Researcher: This site on a bacterial GIY-YIG nuclease family protein mixes tryptophans and leucines with charged side chains. How does a nanobody cover the greasy parts while accommodating the charges?

The target sequence: MPDHSYWVYIVASGPCGWLYIGMTNDLVRRIGEHKHGQIDGYSRERGTDRLVWYEHHRYVDQAILREKRIKRWLRTWKFALIEESNPHWADLYGDLLAGGSAARSA

The starting nanobody: EVQLVESGGGLVQPGGSLTLSCAASGFTFSDLAFAWYRQAPGKKRELVAGVDDKGVEPYMDSVKGRFTISRDNAKNSVYLQMNSLRAEDTAVYYCAAIEEESDREYYWGQGTLVTVSS

Backbone model:
Amino acid sequence: MPDHSYWVYIVASGPCGWLYIGMTNDLVRRIGEHKHGQIDGYSRERGTDRLVWYEHHRYVDQAILREKRIKRWLRTWKFALIEESNPHWADLYGDLLAGGSAARSA
Amino acid sequence: EVQLVESGGGLVQPGGSLTLSCAASGFTFSDLAFAWYRQAPGKKRELVAGVDDKGVEPYMDSVKGRFTISRDNAKNSVYLQMNSLRAEDTAVYYCAAIEEESDREYYWGQGTLVTVSS
């Protein structure tokens, strides 16, 4: 069976800022679209273009379920999720472009 | 007045289990979200698990699969079942109640100490 990759992700306007939660099968392209204002009016208007969290899923139905669950969380619960792995809200996109190997950080 | 009282903390060995309880009074319990937070010495208070009025239950990755939050609206109580406990789970555990969709009005209990040590 061919392997497939799906990502649930969060982009932010900055630390403790506006958040956008999404799901994609091509994370690099999708975050590039956020950064160029090519995603819906909310994301473009709020400037949610800093990748602050992502999670890989092999199966699309698990990614969809995870995305839907996270969207319903209280705002501060979403902050806690981000800060567990990324306490300084660093933009993780550079690590993705570099292939993610040596540049991934906690 | 709004009151939250935690109980069930104690000393437990690694791999053990505890159930924490939080009794709430002075609210319309069914309209609120609740959460357990914990604070280890020298660390910031961190979310462990939550449950909102619609049954959405976030878990932090550090406890997912080991801890289960639940609520009993008839008893005005919230529970945290903690299994497979580790030394890193040692902390004071706080129950919190959250009003309003803005998520700005938190009410806190006094905390209950959980110590995981051999």
């Amino acid at each position: 069976m061919p392997d497939h990759s799906y990502w649930v992700y969060i982009v932010a306007s900055g630390p403790c800022g506006w958040l956008y939660i999404g799901m994609t099968n091509d994370l690099v392209r999708r975050i590039g679209e956020h950064k160029h204002g090519q995603i819906d009016g909310y994301s473009r208007e709020r400037g949610t273009d800093r990748l602050v969290w992502y999670e890989h899923h092999r199966y699309v139905d698990q990614a969809i379920l995870r995305e839907k669950r996270i969207k319903r969380w209280l705002r501060t619960w979403k902050f806690a999720l981000i800060e567990e792995s990324n306490p300084h809200w660093a933009d993780l996109y550079g690590d993705l472009l570099a292939g993610g190997s040596a540049a991934r950080s906690a | 007045e709004v009151q939250l009282v935690e109980s069930g903390g104690g000393l437990v060995q690694p791999g053990g289990s505890l159930t924490l309880s939080c009794a709430a009074s002075g609210f319309t319990f069914s309209d609120l979200a609740f959460a357990w937070y914990r604070q280890a010495p020298g660390k910031k208070r961190e979310l462990v698990a939550g449950v909102d009025d619609k049954g959405v239950e976030p878990y932090m990755d550090s406890v997912k699969g080991r801890f289960t939050i639940s609520r009993d609206n008839a008893k005005n109580s919230v529970y945290l079942q903690m299994n497979s406990l580790r030394a890193e789970d040692t902390a004071v555990y706080y129950c919190a109640a959250i009003e309003e969709e803005s998520d700005r009005e938190y009410y806190w209990g006094q905390g209950t100490l959980v110590t995981v040590s051999s």

Modeller: Every structure and binding effect we discuss is a computational prediction, not a measurement. Numbering runs sequentially along each chain, without an antibody scheme.

Researcher: The binder's I98, in CDR3, rests against the target's L74 and W77. Could the replacement I98N boost predicted affinity?

Modeller: No, it is predicted to reduce binding. No reliable pose emerges, perhaps because a polar amide suits those hydrophobic neighbours poorly.

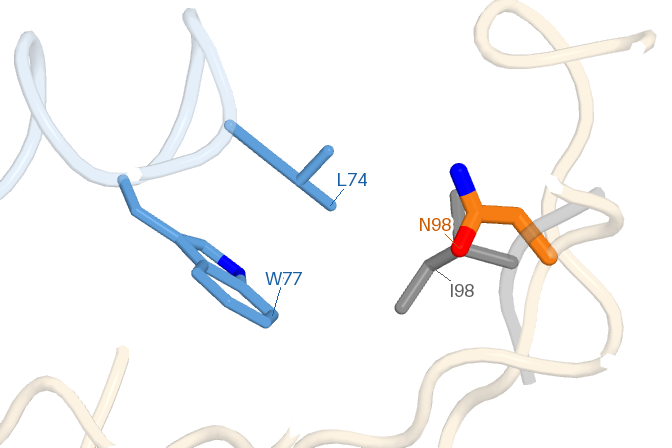
I98N on the earlier pose, with the old side chain gray, the new one orange, and target L74 and W77 blue. These views use one predicted model apiece and draw its polar contacts as dashes; the text follows the consensus of the predictions, so the two can differ.

Researcher: V56, in CDR2, touches the target's R72. How does V56T compare with the running best?

Modeller: Predicted affinity matches closely. Threonine hydrogen-bonds to that arginine, apparently an even trade for packing, and the starting design stays.

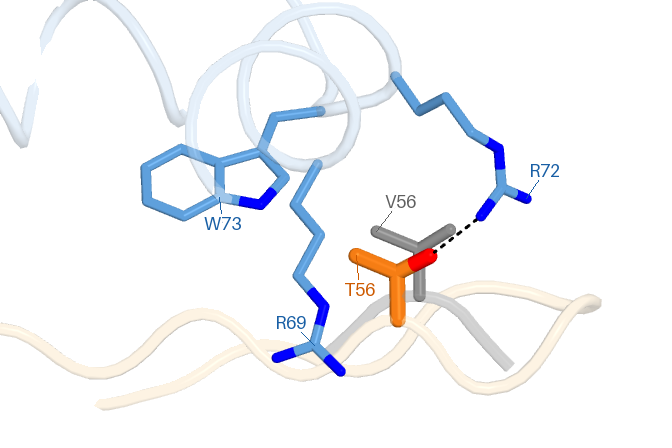
V56T with target R69, R72 and W73.

Researcher: K54, in CDR2, grazes the target's R72. What does K54W do?

Modeller: It reduces predicted affinity. The pose is uncertain, so contacts cannot explain why.

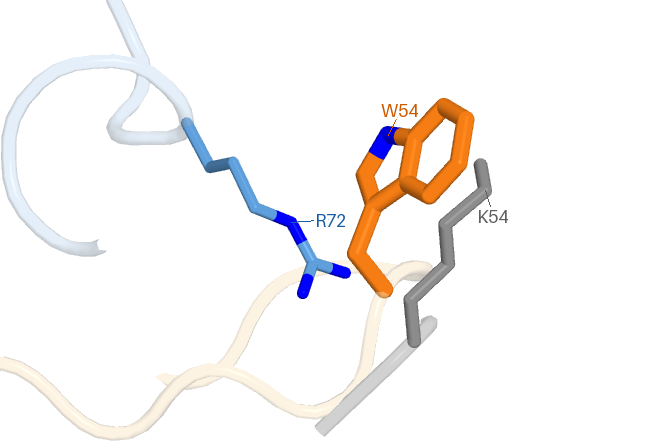
K54W on the earlier pose, with target R72.

Researcher: In CDR2, D52 touches target W77, K54 grazes R72, and P58 meets W73 and W77. CDR3's D103 lies against target L74 and T76 and hydrogen-bonds to R75 and T76. Up, down or flat for D52Y, K54E, P58A and D103Y together?

Modeller: Down in predicted binding, with no dependable pose. No single replacement can be blamed.

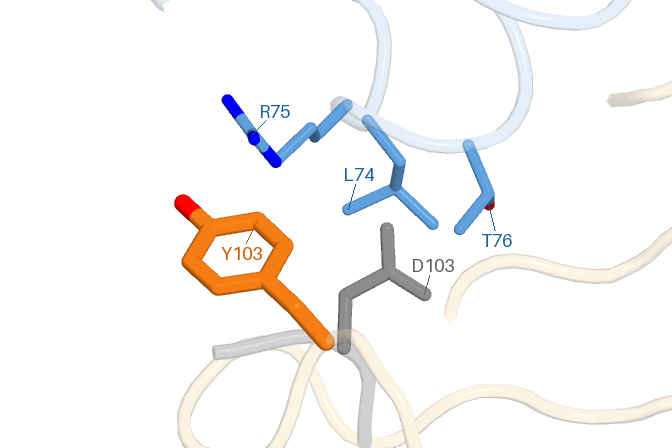
D103Y with target L74, R75 and T76.

Researcher: CDR1's A33 touches target W77, CDR2's V51 brushes it, P58 meets both tryptophans, and CDR3's Y106 hydrogen-bonds to target T76. Is binding lost with A33M, V51A, P58E and Y106M?

Modeller: Yes, predicted binding declines, and the pose is unresolved. A charge beside the tryptophans might contribute, but the effects are entangled.

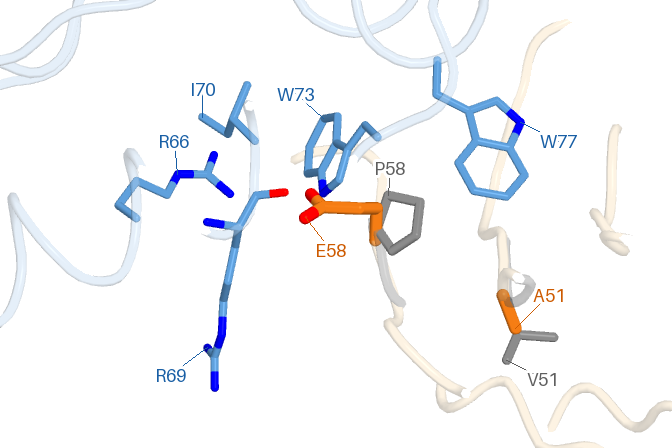
P58E and V51A on the earlier pose, with target R66, R69, I70, W73 and W77.

Researcher: Could Y106E alone, replacing that partner of target T76, boost affinity?

Modeller: No, binding is expected to weaken. There is no trustworthy pose, though glutamate may be costly to strip of water here.

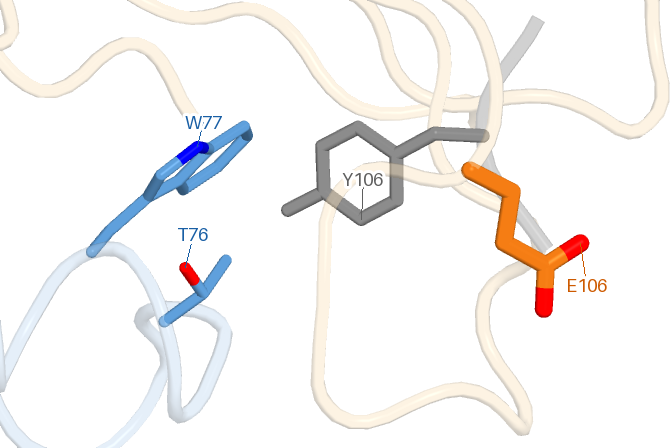
Y106E with target T76 and W77.

Researcher: Y59, in CDR2, just reaches the target's W73. How does Y59W compare with the running best?

Modeller: Its predicted affinity falls short. The larger ring may not fit, though no settled pose confirms that.

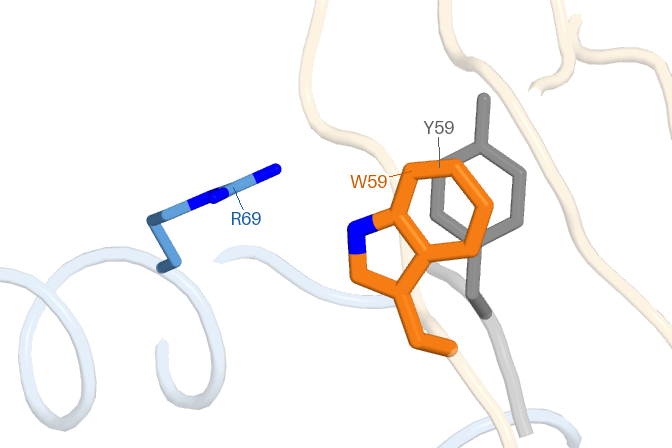
Y59W with target R69.

Researcher: A35, in CDR1, sits against the target's W77. What does A35V do?

Modeller: It lowers computed affinity and leaves the pose uncertain. A branched side chain probably crowds the tryptophan.

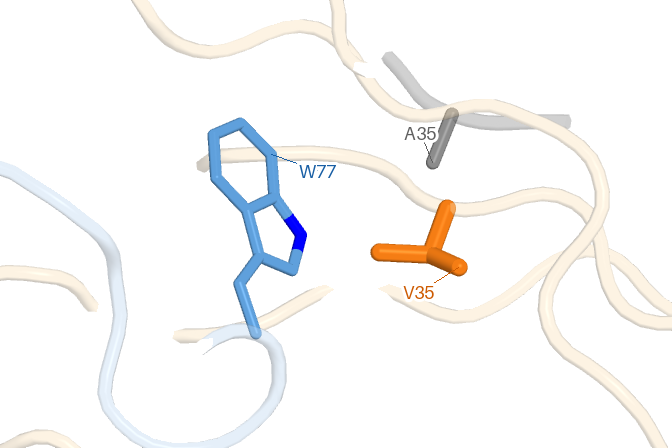
A35V with target W77.

Researcher: Still on the starting design, P58 contacts the target's W73 and W77. Up, down or flat for P58A alone?

Modeller: Up, by a large predicted margin, making this the running best. Alanine keeps both contacts. The binder's E57 gains a backbone hydrogen bond to target W73, and its K64 a salt bridge to target E55, while its D103 stops packing against target T76. Removing proline's ring may let the backbone settle more favorably, a benefit hidden in the earlier combination.

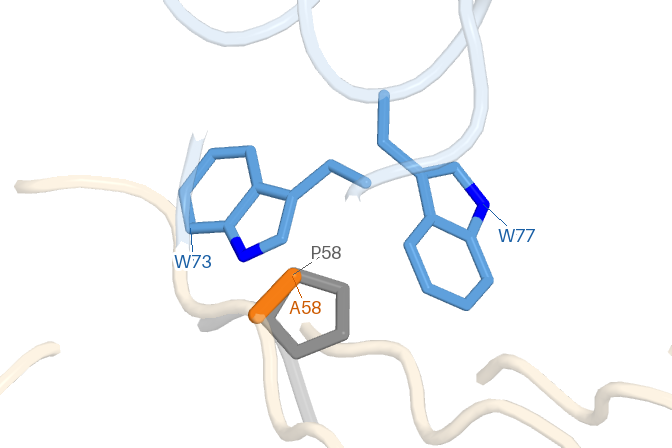
P58A with target W73 and W77.

Researcher: The binder's A33 and I98 touch target W77, CDR2's G50 skims it, and Y106 hydrogen-bonds to target T76. Is binding lost with A33M, G50V, I98L and Y106L?

Modeller: Yes, predicted binding declines sharply, without a reliable pose. Added bulk around the tryptophan is one possible cause.

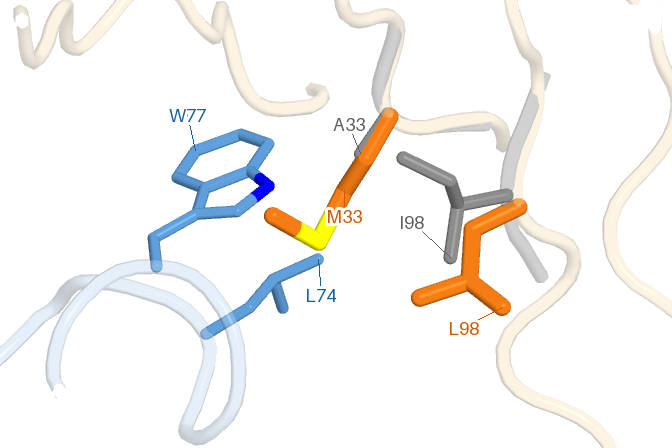
I98L and A33M on the earlier pose, with target L74 and W77.

Researcher: CDR2's E57 has that backbone hydrogen bond to target W73. Could E57P boost affinity?

Modeller: No, modelled binding weakens. The bond survives, proline touches target R69, binder D61 gains a salt bridge to target R104, and binder D103 again packs against target T76. These contacts do not explain the decline.

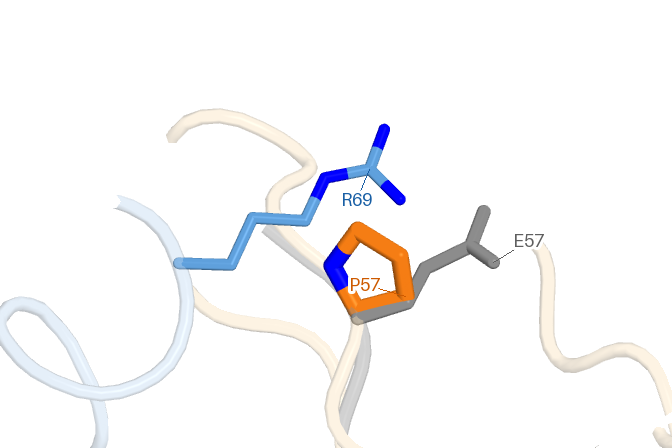
E57P with target R69.

Researcher: The binder's A35 now only brushes target W77. How does A35Y compare with the running best?

Modeller: It falls far short in predicted affinity, with no credible pose. As with valine, space seems limiting.

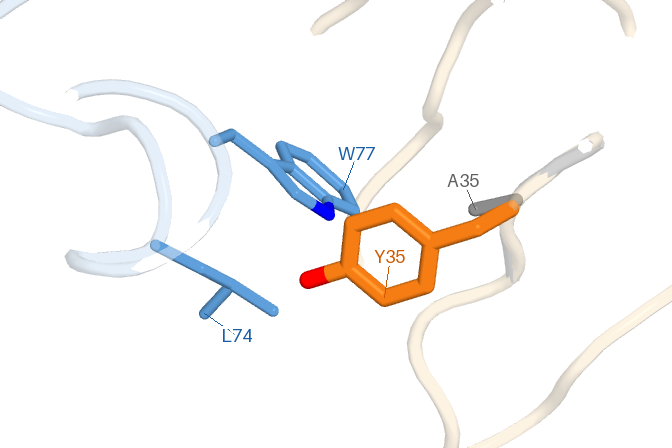
A35Y on the earlier pose, with target L74 and W77.

Researcher: The binder's Y106 still hydrogen-bonds to target T76. What does Y106L do alone?

Modeller: It raises predicted affinity and joins P58A in the running best. Leucine makes no lasting target contact, but binder D103 regains its packing against target T76. The tyrosine's bond appears dispensable, and leucine may support the loop in a way glutamate does not.

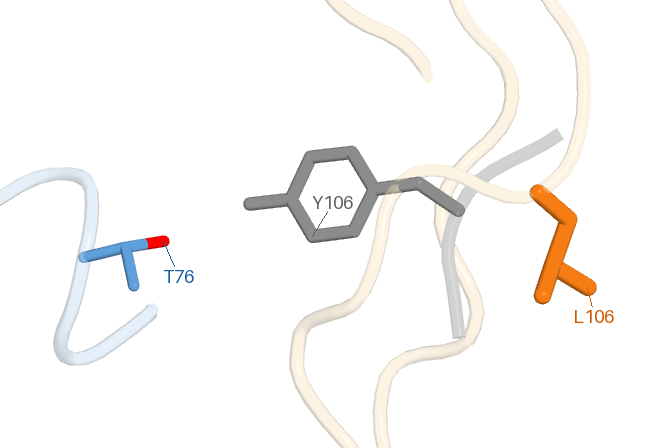
Y106L with target T76.

Researcher: The binder's V56 leans on target R72. Up, down or flat for V56I?

Modeller: Flat in the predictions, so valine stays. Isoleucine makes the same contact, and its extra carbon apparently adds little.

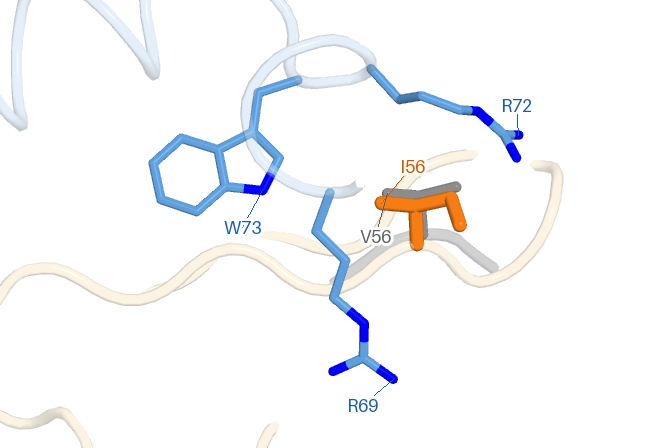
V56I with target R69, R72 and W73.

Researcher: The binder's E57 bonds to target W73, A58 meets both tryptophans, Y59 grazes target W73 and L81, and I98 touches target W77. Is binding lost with E57I, A58K, Y59G and I98F?

Modeller: Yes, predicted binding drops steeply, and the pose is undetermined. Lysine may fit badly against the tryptophans, but its effect is not isolated.

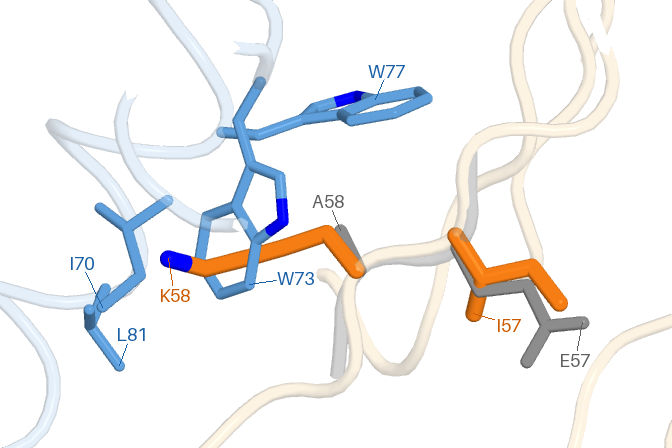
A58K and E57I on the earlier pose, with target I70, W73, W77 and L81.

Researcher: The binder's A35 and V51 brush target W77. In CDR3, E100 touches target L74, and D103 engages target L74, R75 and T76. Could A35I, V51L, E100H and D103S boost affinity?

Modeller: No, computed binding is far weaker. I35 presses against target W77 and L51 grazes it, but binder A33 and I98 lose their packing there. Neither H100 nor S103 holds a steady contact. Together, the replacements may loosen CDR3 from the target.

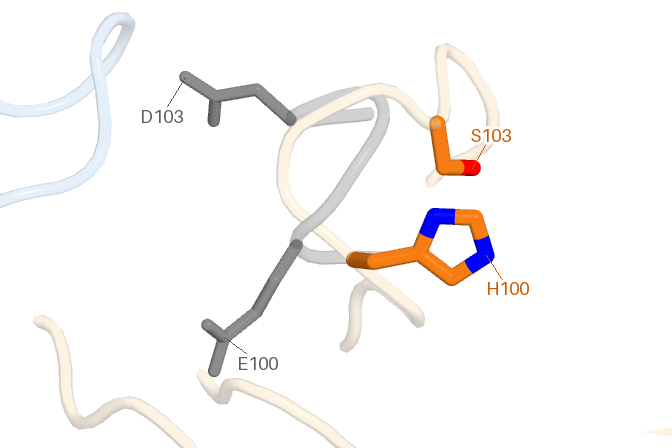
D103S and E100H, with the old binder laid onto the new pose and no target residue close enough to draw.

Researcher: The binder's A35 and G50 skim target W77, Y59 skims target W73 and L81, and E100 touches target L74. How does the design with A35F, G50I, Y59F and E100W compare with the running best?

Modeller: Predicted affinity falls far short, with no convincing pose. Crowding around target W77 is again plausible.

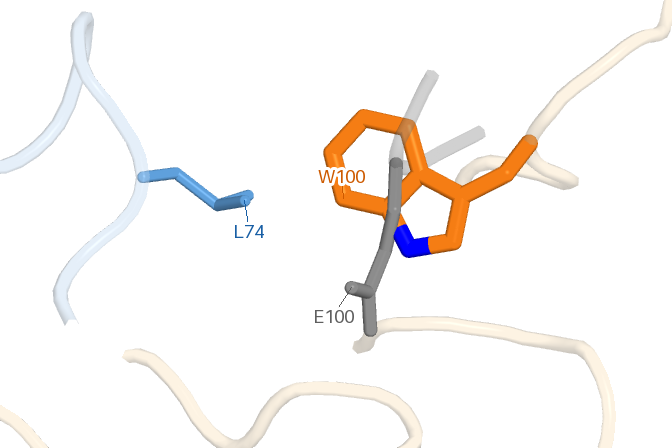
E100W on the earlier pose, with target L74.

Researcher: CDR1's F34 and CDR2's G50 lightly contact target W77, D52 rests against it, and Y59 grazes target W73 and L81. What do F34I, G50D, D52G and Y59H do?

Modeller: They greatly reduce predicted affinity, leaving the pose unclear. A buried charge or a disturbed nanobody core could contribute.

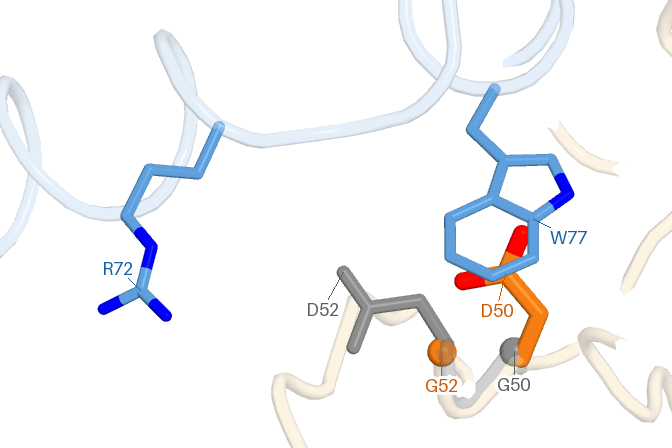
G50D and D52G on the earlier pose, with target R72 and W77.

Researcher: The binder's D52 and I98 touch target W77, E100 touches target L74, and K54 has no stable contact. Up, down or flat for D52T, K54D, I98A and E100K?

Modeller: Up in predicted binding, and all are carried forward. T52 keeps the tryptophan contact, D54 forms a salt bridge with target R72, A98 grazes target L74, and K100 has no steady partner. Binder A35, V56 and M60 gain packing against target W77, R69 and E84, respectively. Binder D61 loses its salt bridge to target R66, and D103 its packing against target L74 and backbone bond to R75. Charge pairing and less bulk may help, but no replacement can take sole credit.

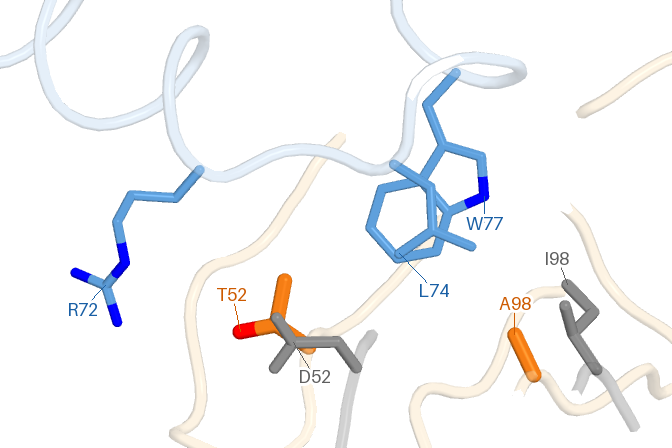
D52T and I98A with target R72, L74 and W77.

Researcher: Which design is best overall?

Modeller: That one, predicted to bind far better than the start. It carries D52T, K54D, P58A, I98A, E100K and Y106L.

Its sequence: EVQLVESGGGLVQPGGSLTLSCAASGFTFSDLAFAWYRQAPGKKRELVAGVTDDGVEAYMDSVKGRFTISRDNAKNSVYLQMNSLRAEDTAVYYCAAAEKESDRELYWGQGTLVTVSS

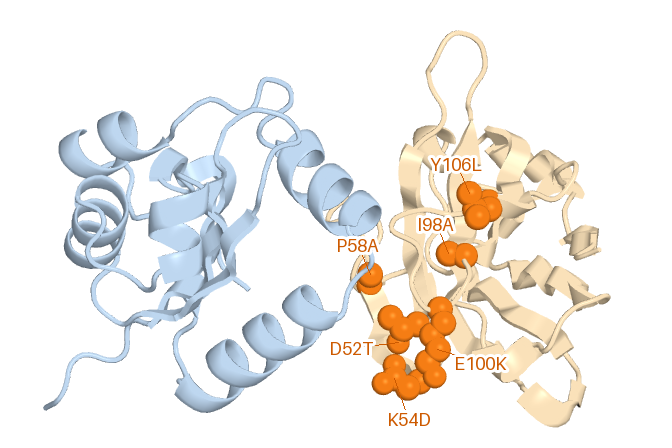
The final complex, with the target pale blue, the binder pale orange, and side chains that differ from the start as orange spheres.

Researcher: What does this target want from a binder?

Modeller: The predictions favor compact side chains around the target's W77: alanines at binder positions 33, 35 and 58, with threonine accommodated at 52. Alanine at 58 has the clearest individual benefit. The framework's L47 and M60 extend the hydrophobic contact across target W77, A80 and L81.

Polar contacts surround that patch. Binder D54 pairs with target R72, E57 makes a backbone bond to target W73, and S62, D103 and E105 hydrogen-bond to target E84, T76 and W77, respectively. Binder position 56 accepts valine, threonine or isoleucine, while 106 favors leucine over tyrosine or glutamate.

The predictions disfavor enlarging binder position 35, tryptophan at 54 or 59, proline at 57 and asparagine at 98. Replacing G50 or putting a charge at 58 also looks risky, although that evidence comes only from combined replacements.